The target was a bacterial TIGR02453 family protein.

Target sequence: MKMNIPVIFQFLKDLSANNNREWFNEHRSEYEVARAEFDNFLATVIARISLFDETIRGIQPKDCTYRIYRDTRFSADKTPYKIHFGGYINAKGKKSDHCGYYVHLQPDGSMLAGGSLCLPPNVLKAVRQAIYDNVEEYISIVEDPEFKKYFPVVGEDFMKTAPKGFPKDFKYIDYLKCRQFVCSYLVPDDFFTRADMMEQIEKAFRQFKRFADFINYTIDDFE

Starting binder sequence: MTKKEQNRLAFLAMLADKFGSLEELKAWIEKDYKEAAEDGENTEDVRADNARFAEDFSAWLESQR

Every structure and every binding outcome here is a computational prediction, not an experimental measurement.

The first mutant was Trp28Tyr/Gly40Thr. Binder Trp28 had rested against target Cys118, and the Gly40 backbone had hydrogen-bonded to target Lys164. The pair scored below the starting binder, which remained the working design. Tyr28 added a hydrogen bond to the Cys118 backbone, but Thr40 lost Lys164, and binder Glu35, Asp49 and Phe53 lost packing. These losses may have outweighed the new bond.

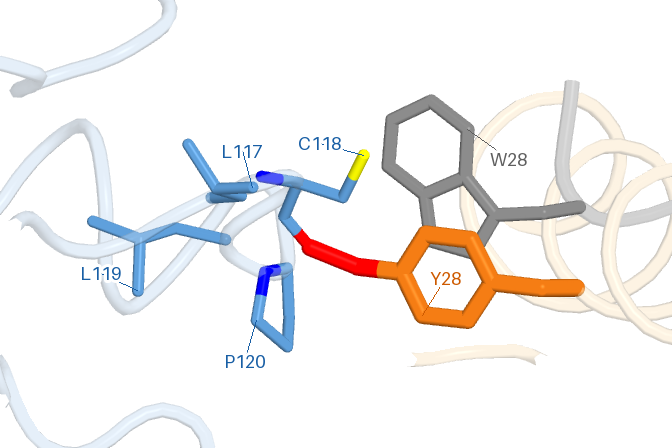
Trp28Tyr beside target Cys118 and Leu119, with the old side chain gray, the new one orange and target residues blue. These views use one predicted model apiece and draw its polar contacts as dashes; some don't hold up in repeat predictions, and the text doesn't count them.

In Asp17Glu/Gly40Ile, the same glycine changed along with Asp17, which had touched target Tyr66, formed a salt bridge with Lys82 and hydrogen-bonded to His84 and Tyr102. Predicted binding was about unchanged, and neither replacement was kept. Glu17 preserved most of these interactions. Ile40 lost Lys164, suggesting that this bond was dispensable.

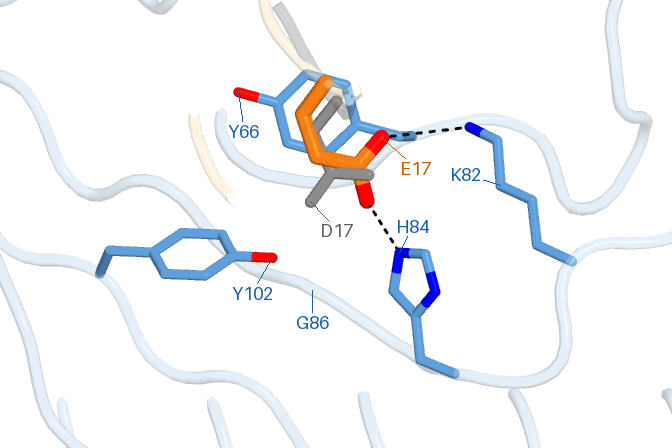
Asp17Glu among target Tyr66, Lys82, His84 and Tyr102.

Glu23Tyr/Arg65Tyr replaced a glutamate lying against target Phe74 and the terminal arginine, salt-bridged to target Asp77. It scored level with the working design and was set aside. Tyr23 still met Phe74, while Tyr65 lay against target Arg70, Thr79, Lys82 and Ile83, perhaps compensating for the missing bridge.

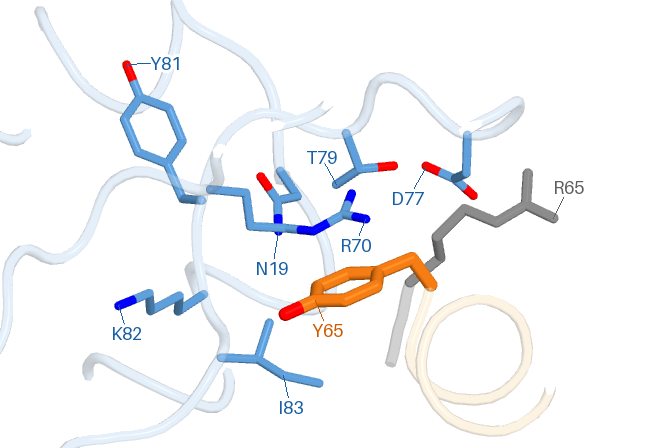
Arg65Tyr near target Arg70, Asp77, Thr79 and Ile83.

Asp45Glu lengthened a third-helix side chain that had hydrogen-bonded to target Thr161. The calculation showed no real preference, so the working design stood. Glu45 kept that bond and reached the backbone of target Lys160, but binder Arg52 now sat near that lysine, a possible offsetting repulsion.

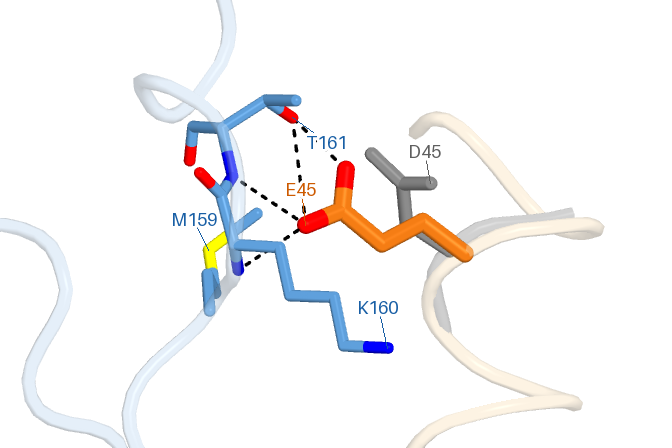
Asp45Glu beside target Met159, Lys160 and Thr161.

Trp28Ile/Asn42His changed the tryptophan on target Cys118 and a loop asparagine with no stable partner. The mutant was predicted to impair binding. Ile28 only grazed Cys118 and His42 found no lasting contact, so losing the broad aromatic ring was the likelier cause.

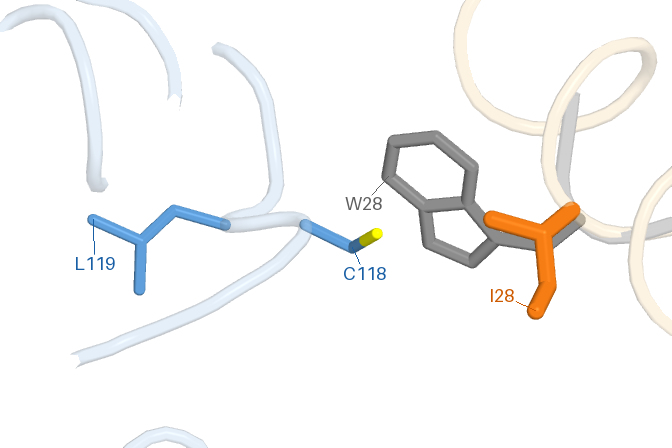
Trp28Ile next to target Cys118 and Leu119.

Glu35Asp/Arg65Pro altered the binder's contacts with target Pro121 and Asp77, respectively. It was disfavored by the calculation. Asp35 still touched Pro121, whereas Pro65 met only target Ile83. Unlike tyrosine, proline may have offered too little packing to make up for the salt bridge.

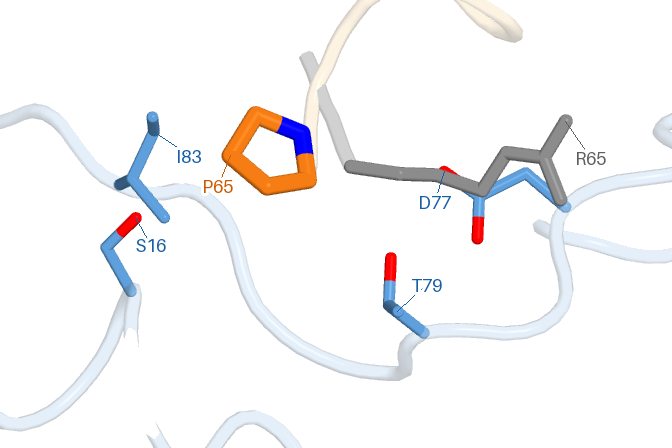
Arg65Pro near target Asp77, Thr79 and Ile83.

Asn7Arg replaced a first-helix residue that had nestled against target Val153 and Val182, hydrogen-bonding to the Gly155, Val182 and Ser184 backbones and the Ser184 side chain. This mutant scored below the working design. Arg7 retained only the Val153 contact, and binder Lys3, Lys4 and Arg8 lost packing. A compact amide, able both to donate and to accept hydrogen bonds, apparently fitted where a long cation could not.

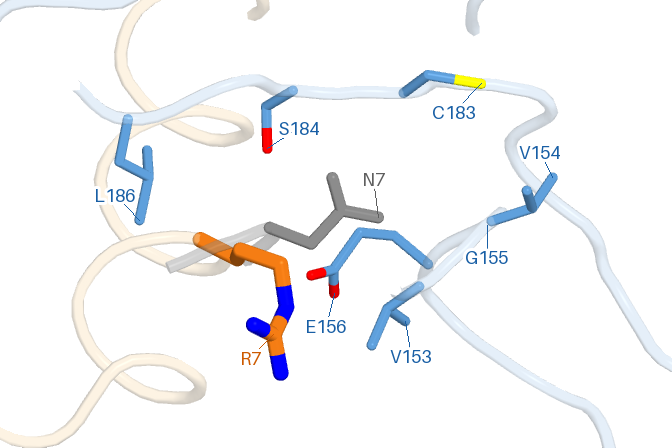
Asn7Arg among target Val153, Gly155 and Ser184.

Next came Phe11Ala/Lys18Leu/Arg65Glu. Phe11 had contacted target Leu117, Glu156 and Gln180, Lys18 had brushed target Lys95, Leu117 and Cys118, and Arg65 had paired with target Asp77. The calculation disfavored the combination. Ala11 scarcely reached the target, Leu18 leaned on Lys95, and Glu65 put negative charge beside Asp77. Lost packing and repulsion were both plausible causes.

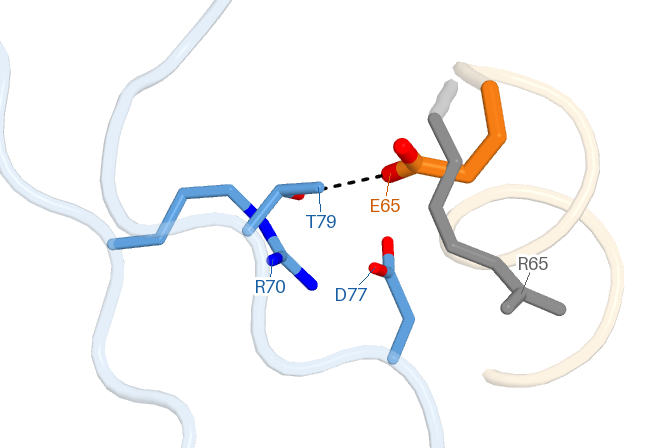
Arg65Glu beside target Arg70, Asp77 and Thr79.

Asn7Ser/Ala13Val changed the hydrogen-bonding asparagine and an alanine in faint contact with target Tyr102, His104 and Met111. It was predicted to impair binding. Val13 met those residues more fully, but Ser7 hydrogen-bonded only to the backbone of target Gly155. As with arginine, the broken network probably mattered.

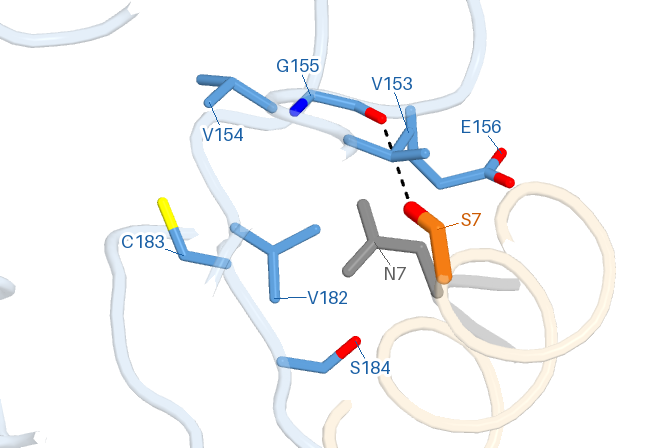
Asn7Ser among target Gly155, Val182 and Ser184.

Before Lys3Ile/Asp39Glu, the lysine had touched target Pro152, and the aspartate had skimmed target Pro121, Asn122 and Lys164. The mutant scored about the same and was not retained. Ile3 added target Val153 and Glu39 settled against Pro121 and Asn122, gains possibly canceled by lost polar interactions at binder Gly40 and Arg65.

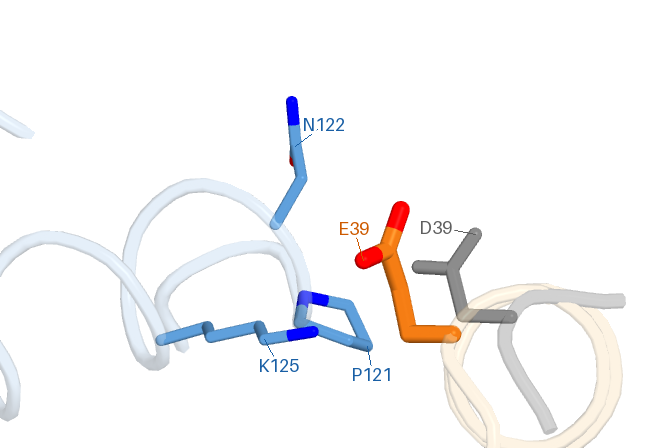
Asp39Glu near target Pro121, Asn122 and Lys125.

Ala10Leu/Ala36Ile enlarged an alanine against target Met111 and another just reaching target Pro121. It scored below the working design. Ile36 remained peripheral, while Leu10 also reached target Tyr102, Ala113, Val182 and Ser184. However, binder Asn7 lost its bond to Val182 and binder Met14 lost target Gly114, suggesting that the bulk displaced the helix.

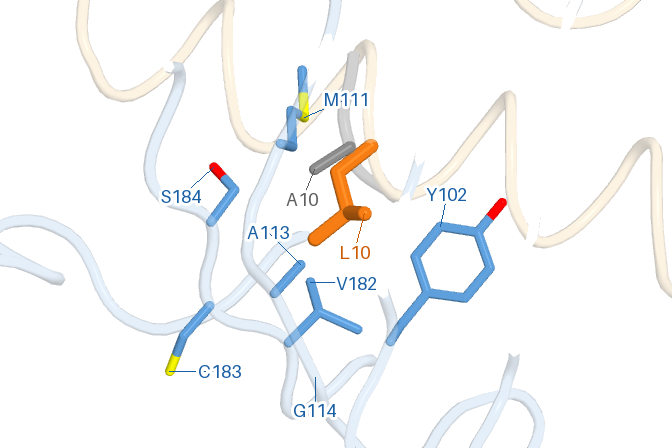
Ala10Leu among target Tyr102, Met111, Ala113 and Val182.

Leu9Ile/Ala10Ile changed neighbors that had both met target Met111, the leucine only lightly. The pair was disfavored by the calculation. Both isoleucines made more contact, yet binder Asn7 again lost its bond to target Val182. Crowding at position 10 was a reasonable inference, although that position was never changed alone.

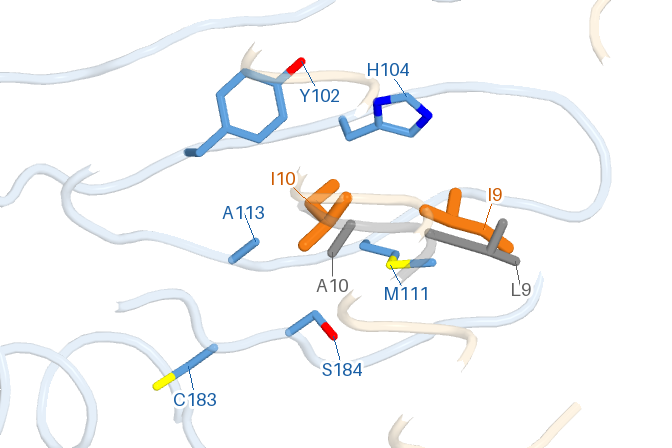
Ala10Ile and Leu9Ile near target Tyr102, His104 and Met111.

Asp17Phe/Asp45Glu replaced the aspartate bonded to target Lys82, His84 and Tyr102, and the one bonded to target Thr161. It was predicted to improve binding and became the working design. Phe17 lay among target Thr65, Tyr66, Gly86, Tyr88, Lys94 and Tyr102, while Glu45 engaged target Met159, Lys160 and Thr161. Since Asp45Glu alone had been neutral, the gain probably came from placing a hydrophobic group among the tyrosines, even at the cost of a salt bridge.

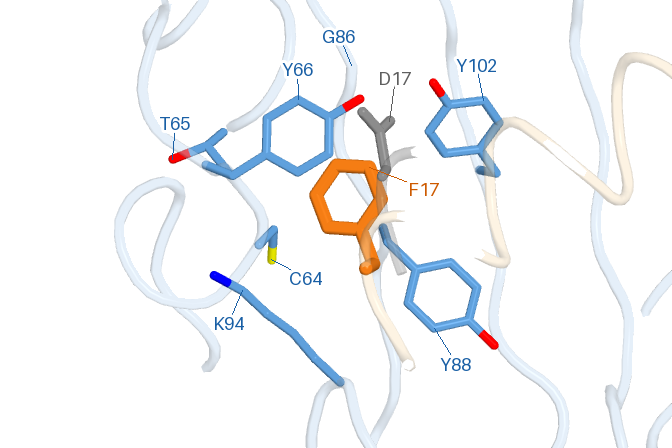
Asp17Phe among target Tyr66, Tyr88, Lys94 and Tyr102.

Phe11Leu removed a ring that now touched target Leu117, Cys118, Gln180 and Val182. The mutant scored above the working design and succeeded it. Leu11 kept Leu117 and Gln180, binder Leu15 also reached Leu117, and binder Trp28 hydrogen-bonded to the Cys118 backbone. Leucine may have let its neighbors settle while preserving packing that alanine could not supply.

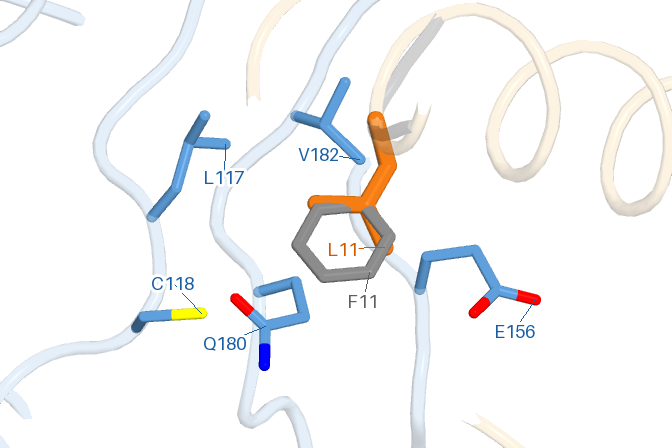
Phe11Leu beside target Leu117, Gln180 and Val182.

Asp49Leu/Phe53Leu altered the third helix, where Asp49 now lay near the like-charged target Asp157 and Phe53 touched target Cys118. The calculation favored the pair, and both were carried forward. Leu49 met target Met159, Leu53 made only glancing contacts, and binder Arg8 gained a salt bridge to Asp157. Exchanging repulsion for hydrophobic contact was a likely explanation, though neither replacement was tested alone.

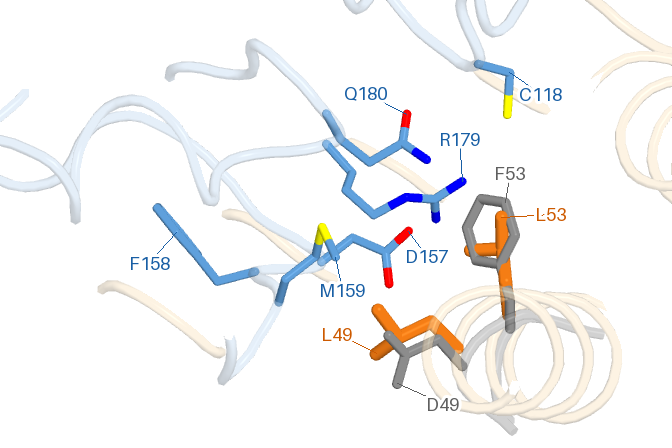
Asp49Leu and Phe53Leu near target Cys118, Asp157 and Met159.

In Glu23Tyr/Trp28Tyr, the glutamate had only brushed target Phe74, while the tryptophan had touched and hydrogen-bonded to target Cys118. Predicted binding hardly moved, and the working design stayed. Tyr23 had no steady partner, and Tyr28 bonded to the backbones of target Cys118 and Leu119. Contacts lost at the binder's C-terminus may have balanced that gain.

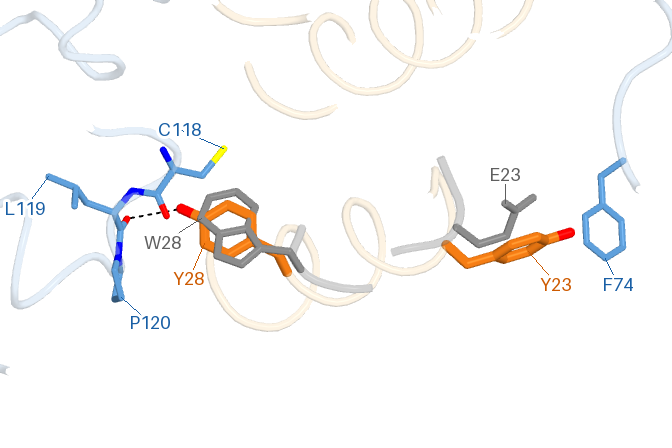
Trp28Tyr and Glu23Tyr with target Phe74, Cys118 and Leu119.

Asp32Val replaced a second-helix residue resting on target Pro121. It scored on a par with the working design and was not adopted. Valine made the same contact, suggesting that the negative charge was not needed here.

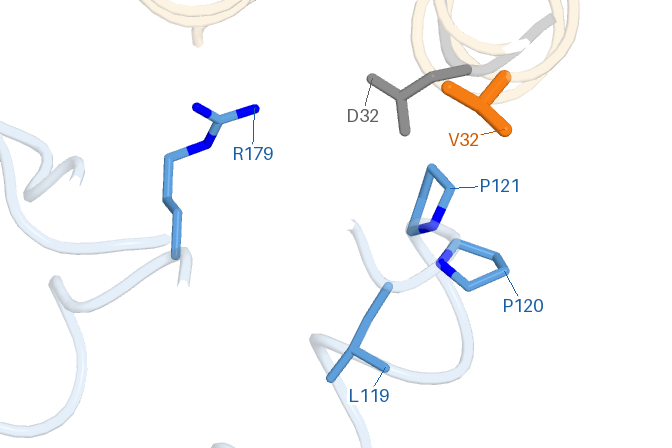
Asp32Val beside target Pro120, Pro121 and Arg179.

Phe17Met/Asp32Lys/Glu35Asp changed the ring among the target's tyrosines and acidic residues touching target Pro121. It was favored by the calculation and became the working design. Met17 kept the ring's partners except target Thr65, Lys32 met target Pro120, and Asp35 lost steady contact. Binder Trp28 gave up its hydrogen bond but spread onto target Leu119 and Pro120. Methionine's flexibility or broader packing along that loop may have helped, but the contributions could not be separated.

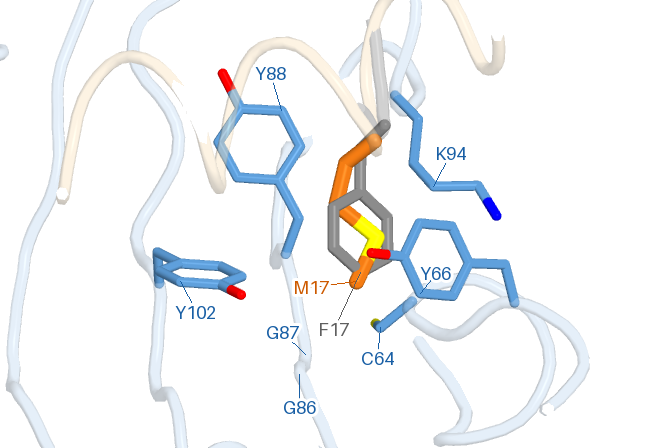
Phe17Met among target Tyr66, Tyr88, Lys94 and Tyr102.

This mutant was the best overall and scored far above the start, carrying Phe11Leu/Asp17Met/Asp32Lys/Glu35Asp/Asp45Glu/Asp49Leu/Phe53Leu.

Final binder sequence: MTKKEQNRLALLAMLAMKFGSLEELKAWIEKKYKDAAEDGENTEEVRALNARLAEDFSAWLESQR

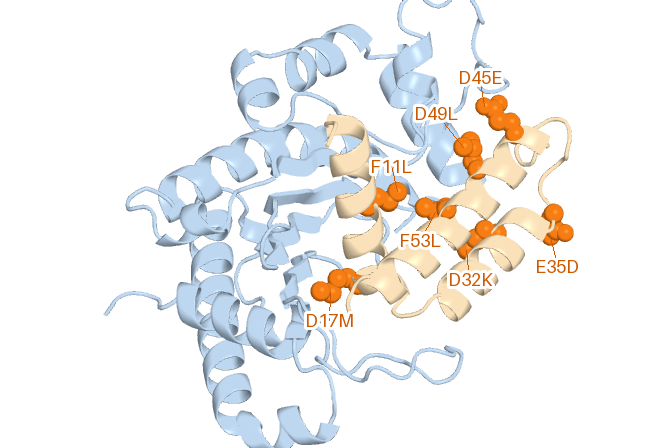
The final complex, with the target pale blue, the binder pale orange and side chains that differ from the start as orange spheres.

Overall, the predictions favored a binder anchored by its first helix: asparagine at 7 to bond with the backbone of target Gly155 and Ser184, a small residue at 10, leucine at 11 against target Leu117, and hydrophobic side chains at 14 (never varied) and 17 among the target's tyrosines. Support came from an aromatic residue at 28 beside target Cys118, a nonpolar one at 49 near target Met159, and arginine or tyrosine at 65. Disfavored mutants, most with several replacements, pointed to what to avoid: replacing Asn7, bulk at 10, alanine at 11, isoleucine at 28, and proline or negative charge at 65 beside target Asp77.